Engineer: The target is a response regulatory domain-containing protein from unclassified Elusimicrobiota, possibly just one domain of it.

Target sequence: MEKKLLVIDDNDEYRGLMLQYFSGKGYIVDAVCSGRQGVEKALLGRPDIIILDAMMPRFSGVEVLRELQVDELTSSIPVLLVSGHAFDDGIKTLFCLEPNCADFLPKSADLAPLHRKIEECLSKW

Starting 86-residue minibinder: SDEEEERERQIRELTPLGFYARRVLNRARRRGDRRFARLVDRLLTLVFLLLLEPSPELWDEYEEVRREFDRNDRRFRREDRRRGYR

Backbone model:
């Protein structure tokens, strides 16, 4: 069964990289460039997992993460937060106490680690 | 640098507050104290935002929310004591 992946990231190049990579792995991929579009697509598309840029202007990844928590249609969807900025383990642990946050990972041009984490989340969820 | 030291201090203060606020939020929700739960939820969101990308506007809102949180947290803990927590 094909899995639906929603990518929410305002960086055009990184979003395109993820779209191409995960489509090639057999995912049905939606990719949007803003938090508002992301919440809308999560409600309508019902993805199996969301990759969410923590640091977006105006409507940040934090705000998306928390808005997804309050709607019954989206609250059970696992979210992988990604960031170009490295954070210490204490901060990551704090974010991962959020019920829908499965992990908080660095952005990388090598998507294999992100792919492995997605597979792990989908097998356990 | 002085900027790096200030940021490290902010993180050292905000991070434990975030963990505490999460625990208080869970407890307020279990007790059905919806008004306090909304306040704590906003505080926690501000802690996350300040840990990711601070701004003067976010700090201003944080100070307002934090003052109200401190007052209501004291009330909330007194209510815990009345329910048998010593």
């Amino acid at each position: 069964m094909e899995k639906k992946l929603l990518v929410i990231d305002d960086n055009d190049e990184y979003r395109g990289l993820m779209l191409q990579y995960f489509s090639g792995k057999g995912y049905i991929v939606d990719a949007v460039c803003s938090g508002r579009q992301g919440v809308e697509k999560a409600l309508l598309g019902r993805p199996d997992i969301i990759i969410l840029d923590a640091m977006m202007p105006r409507f940040s990844g934090v705000e998306v993460l928390r808005e997804l928590q309050v709607d019954e249609l989206t609250s059970s969807i696992p979210v992988l937060l990604v960031s170009g900025h490295a954070f210490d383990d204490g901060i990551k642990t704090l974010f991962c106490l959020e019920p829908n946050c499965a992990d908080f990972l660095p952005k990388s041009a090598d998507l294999a680690p992100l792919h492995r984490k997605i597979e792990e989340c989908l097998s356990k969820w | 640098s002085d900027e790096e030291e200030e940021r490290e201090r902010q993180i050292r203060e905000l991070t434990p507050l975030g963990f505490y606020a999460r625990r208080v939020l869970n407890r307020a929700r279990r007790r059905g104290d919806r008004r306090f739960a909304r306040l704590v939820d906003r505080l926690l969101t501000l802690v996350f935002l300040l840990l990711l990308e601070p701004s003067p506007e976010l700090w201003d809102e944080y100070e307002e929310v934090r003052r109200e949180f401190d007052r209501n947290d004291r009330r909330f803990r007194r209510e815990d004591r009345r329910r048998g927590y010593r």

Where is the site?

Analyst: It spans a hydrophobic patch including target Ala54, Val62, Phe87, Ile91, Leu94, Phe95 and Leu97, along with charged Arg66 and Glu98. All structures and outcomes here are computed, not measured.

Engineer: The first candidate is p.Ile11Tyr/p.Leu52Phe. Binder Ile11, in helix 1, touches target Ile91, while binder Leu52, in helix 2, nestles among target Ala54, Val62, Phe87, Phe95 and Phe104. Are these changes predicted to make the binder less effective?

Analyst: Yes, it is predicted to be less effective, so the start remains the working design. Tyr11 finds no steady partner, and Phe52 trades target Ala54 and Val62 for Met55 and Ile91. The rings may fit less well than the smaller aliphatic side chains.

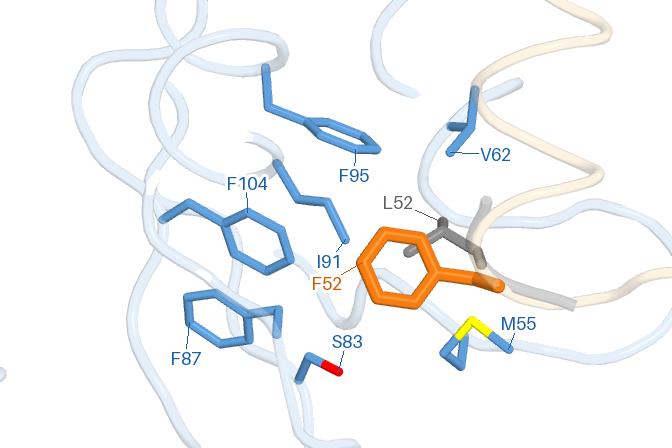
The change p.Leu52Phe, with the old side chain gray, the new one orange, and target residues including Met55, Phe87 and Phe95 blue. The close-ups each come from a single predicted structure, whose polar contacts are dashed; the discussion ignores those that don't recur across predictions.

Engineer: How would p.Leu51Phe/p.Leu52Tyr alter engagement? In binder helix 2, Leu51 rests on target Ile91, and Leu52 occupies that same hydrophobic pocket.

Analyst: It greatly weakens predicted engagement. No reliable pose emerges, so contacts cannot explain the result, though adjacent aromatic rings might crowd the interface.

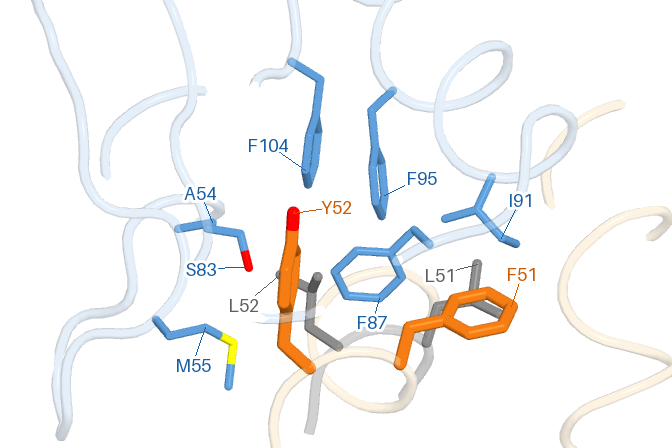
The changes p.Leu51Phe/p.Leu52Tyr, shown with target Phe87, Ile91, Phe95 and Phe104.

Engineer: Take p.Arg22Gln/p.Phe48Tyr. Arg22, in binder helix 1, forms a salt bridge with target Glu98 but lies near target Arg66. Phe48, in binder helix 2, contacts target Val62, Leu94, Phe95 and Glu98. Is this candidate modelled as stronger or weaker?

Analyst: A stronger binder by prediction, and it becomes the working design. Tyr48 keeps the ring's contacts, both new residues hydrogen-bond to target Glu98, and Gln22 touches target Leu97, although binder Leu49 loses target Val62. The new hydrogen bonds, relief of charge repulsion, or both could account for the gain.

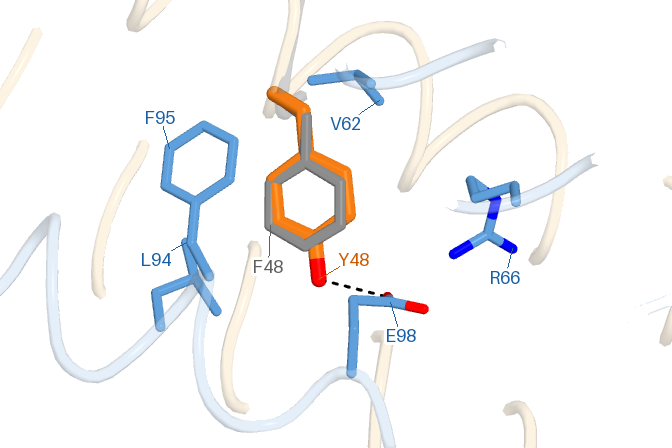
The change p.Phe48Tyr among target Val62, Arg66, Leu94, Phe95 and Glu98.

Engineer: Binder Ile11 still touches target Ile91, and binder Leu52 meets target Ala54, Phe87, Phe95 and Phe104. Is p.Ile11Leu/p.Leu52Tyr predicted to bind more poorly, as my colleague thinks?

Analyst: Yes, computed binding is much poorer. Binder positions 11 and 51 both lose their hold on target Ile91, and Tyr52 gives up target Phe87 and Phe95 while gaining Met55. A bulky ring with a hydroxyl probably suits this pocket badly, but Leu11 may contribute too.

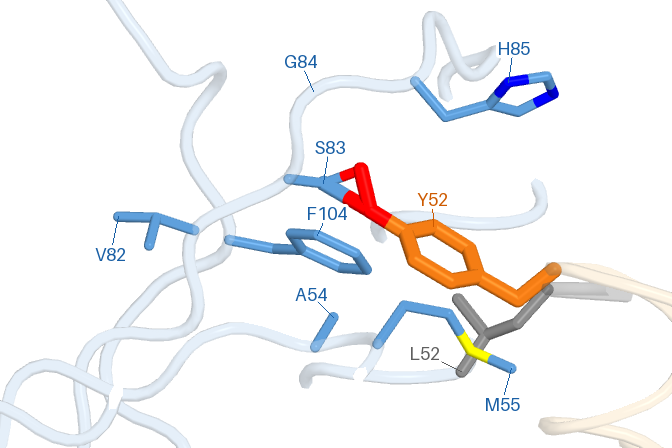
The change p.Leu52Tyr, with target residues including Ala54, Met55 and Phe104.

Engineer: How would binding shift with p.Phe19Arg/p.Asp41Asn? Phe19, in binder helix 1, lies across target Thr93, Leu94 and Leu97. Asp41, in binder helix 2, makes a salt bridge to target Arg66.

Analyst: It is expected to weaken sharply. Arg19 retains only target Leu97, and Asn41 replaces the salt bridge with a hydrogen bond. Losing the aromatic cover over the target's helix is a plausible cause, though this pairing does not isolate it.

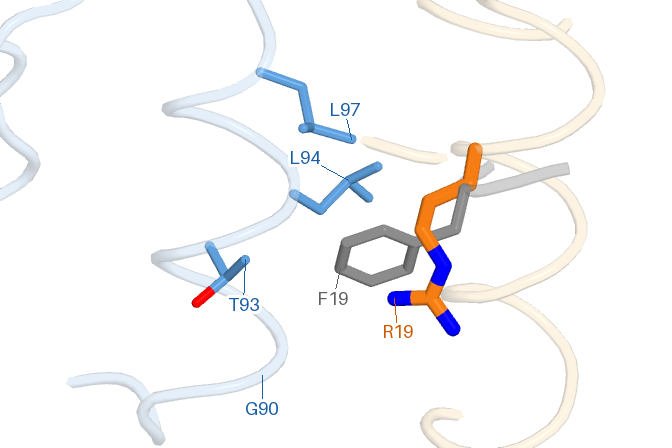
The change p.Phe19Arg beside target Gly90, Thr93, Leu94 and Leu97.

Engineer: Is p.Leu25Ala/p.Leu51Gln expected to be a stronger binder than the working design? Leu25, in binder helix 1, only grazes target Arg66, while binder Leu51 leans on target Ile91.

Analyst: No, it is predicted to be far weaker. The binder cannot be placed with confidence, leaving no contacts to interpret. Removing both leucines may cost hydrophobic packing at the interface or within the binder.

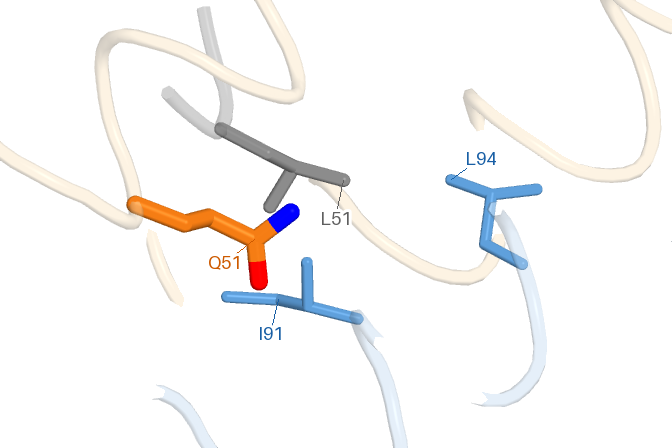
The change p.Leu51Gln, shown with target Ile91 and Leu94.

Engineer: Binder Arg34 in helix 2 and binder Tyr62 in helix 3 have no lasting target contact. Does p.Arg34Glu/p.Tyr62Phe make the binder less effective in the prediction?

Analyst: No, it is modelled as about equally effective, and the working design stays. Neither new residue engages the target, which may explain the tolerance, although binder Gln22 loses its hydrogen bond to target Glu98.

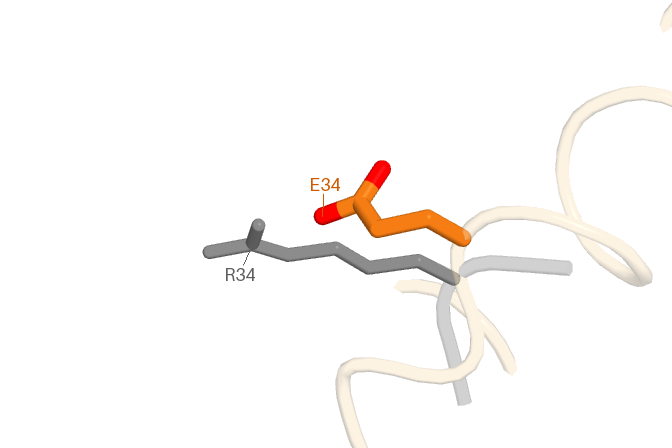
The change p.Arg34Glu, with no target residue near enough to draw.

Engineer: What would p.Pro16Arg/p.Asp41Asn do to engagement? Pro16, in binder helix 1, has no steady target partner, and binder Asp41 pairs with target Arg66.

Analyst: It strengthens predicted engagement, and both changes carry forward. Asn41 hydrogen-bonds to target Arg66, while Arg16 makes no stable contact. Replacing proline may steady the helix, but neither change can claim the credit alone. Since Asn41 also accompanies p.Phe19Arg, that earlier loss more likely comes from position 19.

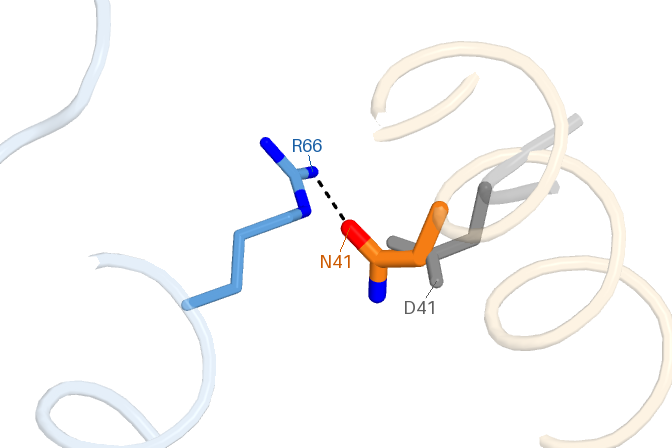
The change p.Asp41Asn beside target Arg66.

Engineer: In p.Thr45Arg/p.Glu53Trp, the original binder Thr45 in helix 2 hydrogen-bonds to target Arg66, and Glu53 in the following loop touches target Met55. Which describes this candidate's computed binding, stronger or weaker?

Analyst: Weaker, according to the prediction. Arg45 forms a salt bridge with target Glu63 in place of the bond to Arg66, and Trp53 still touches target Met55. The new charge pair may not repay the loss of threonine's compact hydrogen bond, and tryptophan adds bulk without a new partner.

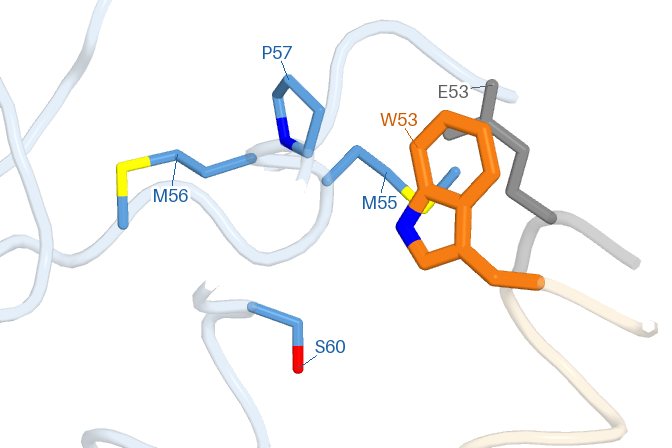
The change p.Glu53Trp near target Met55, Met56, Pro57 and Ser60.

Engineer: My colleague suspects p.Leu49Val/p.Leu52Phe has poorer predicted binding. In the working design, Leu49 in helix 2 contacts target Val62, and binder Leu52 meets target Ala54, Phe87, Phe95 and Phe104. Is that suspicion borne out?

Analyst: Yes, predicted binding falls a long way. Val49 keeps target Val62, but Phe52 loses target Ala54 and Phe87 and picks up Met55. This again suggests that a ring cannot settle where leucine does, although valine's lower helix propensity could also matter.

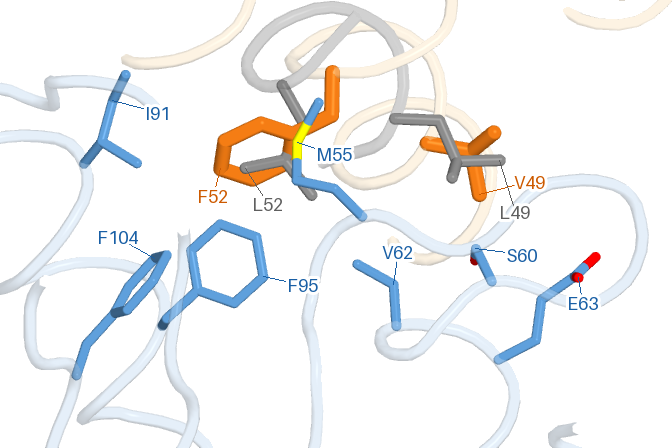
The changes p.Leu49Val/p.Leu52Phe, with target residues including Met55, Val62, Phe95 and Phe104.

Engineer: How would binding move if the binder took on p.Ile11Arg/p.Leu44Val? Its Ile11 sits against target Ile91, and its Leu44, in helix 2, just brushes target Arg66.

Analyst: The prediction is a large weakening. Arg11 hardly reaches target Ile91, while Val44 makes fuller contact with target Arg66. Lost hydrophobic contact at 11, or a beta-branched residue unsettling the helix at 44, could outweigh that gain.

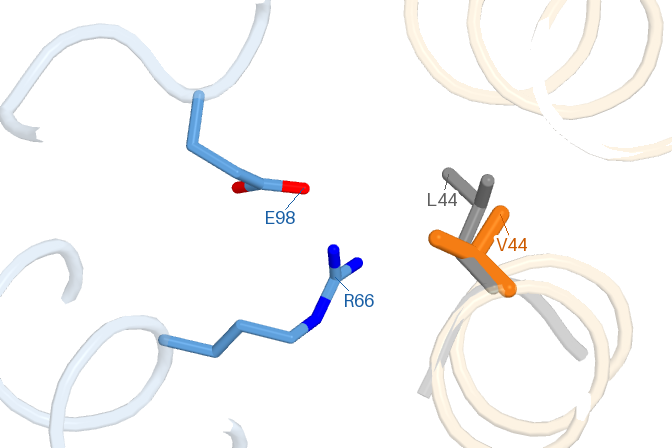
The change p.Leu44Val near target Arg66 and Glu98.

Engineer: Is p.Leu44Ile/p.Tyr48Phe predicted to be stronger than the working design? Binder Leu44 skims target Arg66, and binder Tyr48 contacts target Val62, Leu94, Phe95 and Glu98, hydrogen-bonding to the glutamate.

Analyst: No, it is computed to be much weaker. Ile44 rests on target Arg66, and Phe48 preserves the ring contacts but lacks the hydrogen bond. That points to the hydroxyl being valuable, though beta branching at 44 is again a possible factor.

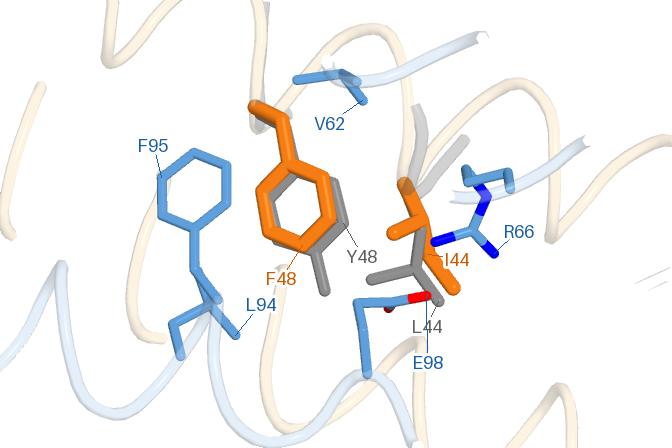
The changes p.Leu44Ile/p.Tyr48Phe among target Val62, Arg66, Leu94, Phe95 and Glu98.

Engineer: Is p.Arg31Asn/p.Tyr48Ala expected to leave the binder less effective? Its Arg31, in helix 1, has no steady target contact, while its Tyr48 makes those ring contacts and the bond to target Glu98.

Analyst: Yes, far less effective in the prediction, with no dependable pose to inspect. Alanine removes both ring and hydroxyl, which probably hollows out the interface, though an effect of Asn31 cannot be excluded.

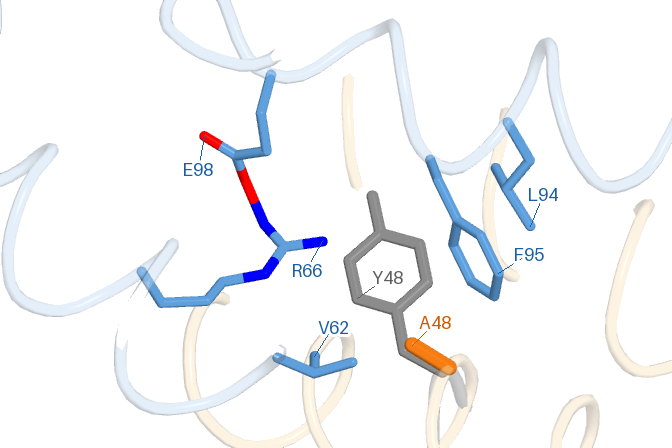
The change p.Tyr48Ala, shown with target Val62, Arg66, Leu94, Phe95 and Glu98.

Engineer: Neither binder Val40, in helix 2, nor binder Trp59, in helix 3, consistently touches the target. How would p.Val40Ile/p.Trp59Glu affect engagement?

Analyst: It strengthens modelled engagement, and this becomes the working design. Neither new residue contacts the target steadily, so contacts do not explain the gain. An effect on the binder's own fold is possible.

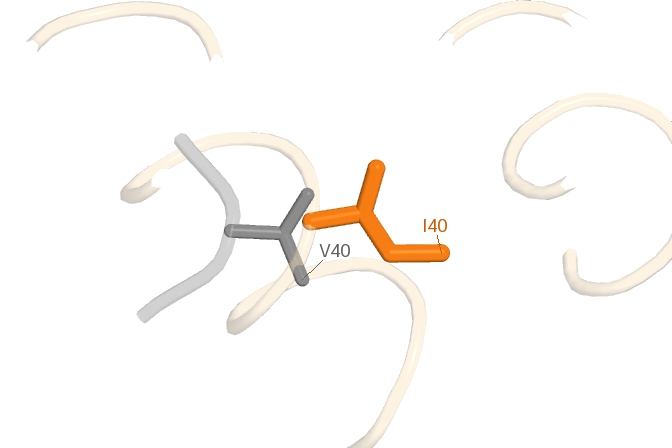
The change p.Val40Ile, with no target residue close enough to show.

Engineer: Consider p.Leu44Thr/p.Val47Pro, both in binder helix 2. Leu44 lightly touches target Arg66 and Glu98, and Val47 grazes target Leu94. Is it modelled as a stronger binder or a weaker one?

Analyst: A far weaker one is predicted, and the pose shifts. Thr44 hydrogen-bonds to target Arg66, while Pro47 has no steady partner. Binder Arg7 gains a salt bridge to target Asp88 and contact with Ile91, and binder Ile11 reaches target Gly90. However, binder Phe19 loses target Thr93 and Leu94, and binder Gln22 loses target Leu97. Proline may distort the helix carrying most of the interface.

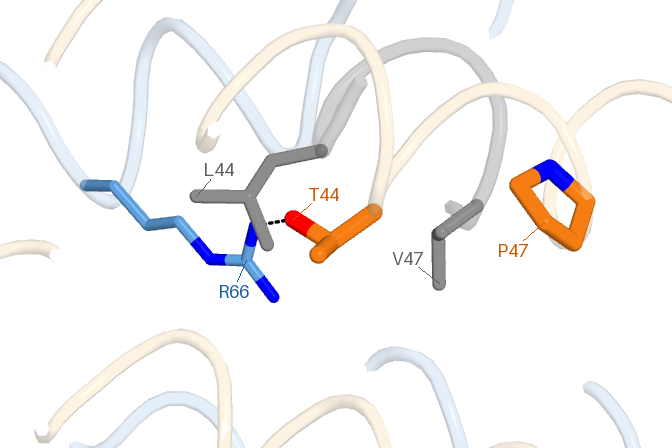
The changes p.Leu44Thr/p.Val47Pro near target Arg66, with the old binder laid onto the new pose.

Engineer: Binder Gln22 touches target Leu97 and hydrogen-bonds to Glu98, and binder Leu49 rests on target Val62. Is it true, as my colleague thinks, that p.Gln22Met/p.Leu49Asn has poorer computed binding?

Analyst: Yes, predicted binding is poorer. Met22 keeps target Leu97 but loses the hydrogen bond, while Asn49 exchanges target Val62 for a hydrogen bond to Ser60. Each change may put less suitable chemistry opposite its former partner.

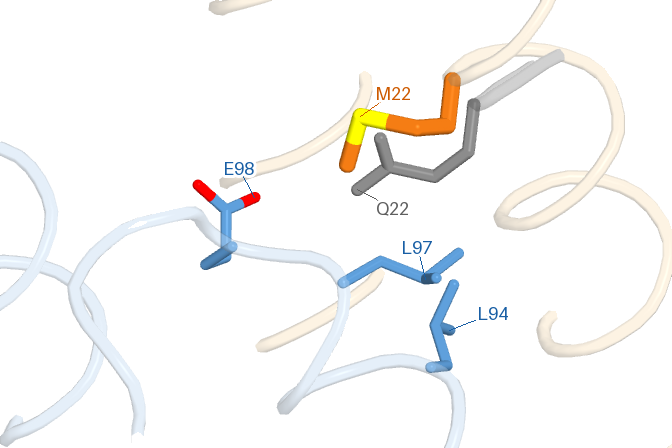
The change p.Gln22Met beside target Leu94, Leu97 and Glu98.

Engineer: Which design is best overall?

Analyst: The one carrying p.Pro16Arg/p.Arg22Gln/p.Val40Ile/p.Asp41Asn/p.Phe48Tyr/p.Trp59Glu. It is predicted to bind far better than the start, with a confidently modelled interface.

Its sequence: SDEEEERERQIRELTRLGFYAQRVLNRARRRGDRRFARLINRLLTLVYLLLLEPSPELEDEYEEVRREFDRNDRRFRREDRRRGYR

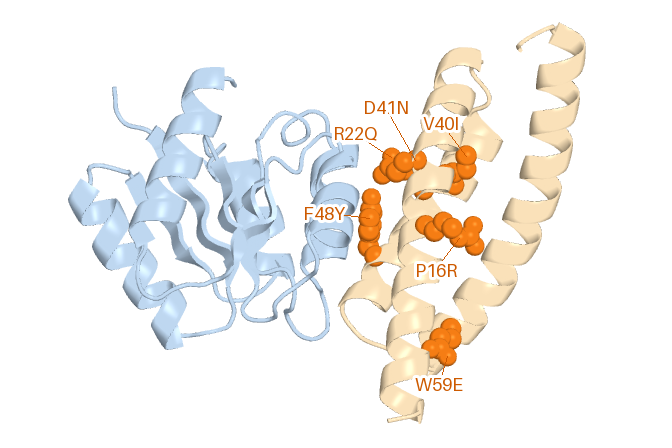
The whole final complex, with the target pale blue, the binder pale orange, and side chains that differ from the start as orange spheres.

Engineer: What does this target want from a binder?

Analyst: The predictions favor a closely fitted hydrophobic face with neutral hydrogen-bonding partners for the target's charges. On binder helix 2, that means leucine at 52 against target Ala54, Phe87 and Phe95, and leucines at 49 and 51 against target Val62 and Ile91. Binder Tyr48 covers target Val62, Leu94 and Phe95 while bonding to Glu98, and binder Asn41 and Thr45 bond to target Arg66. From binder helix 1, aromatic Phe19 covers target Gly90, Thr93, Leu94 and Leu97, and binder Gln22 also bonds to target Glu98.

They disfavor aromatic rings at binder position 52, removing the hydroxyl or ring at 48, polar replacements at 19, 49 or 51, and proline within helix 2. Every candidate replacing binder Ile11 or putting a beta-branched residue at 44 also fares worse, while changes away from the interface can help. Because the changes come in pairs, each single-position preference remains an inference.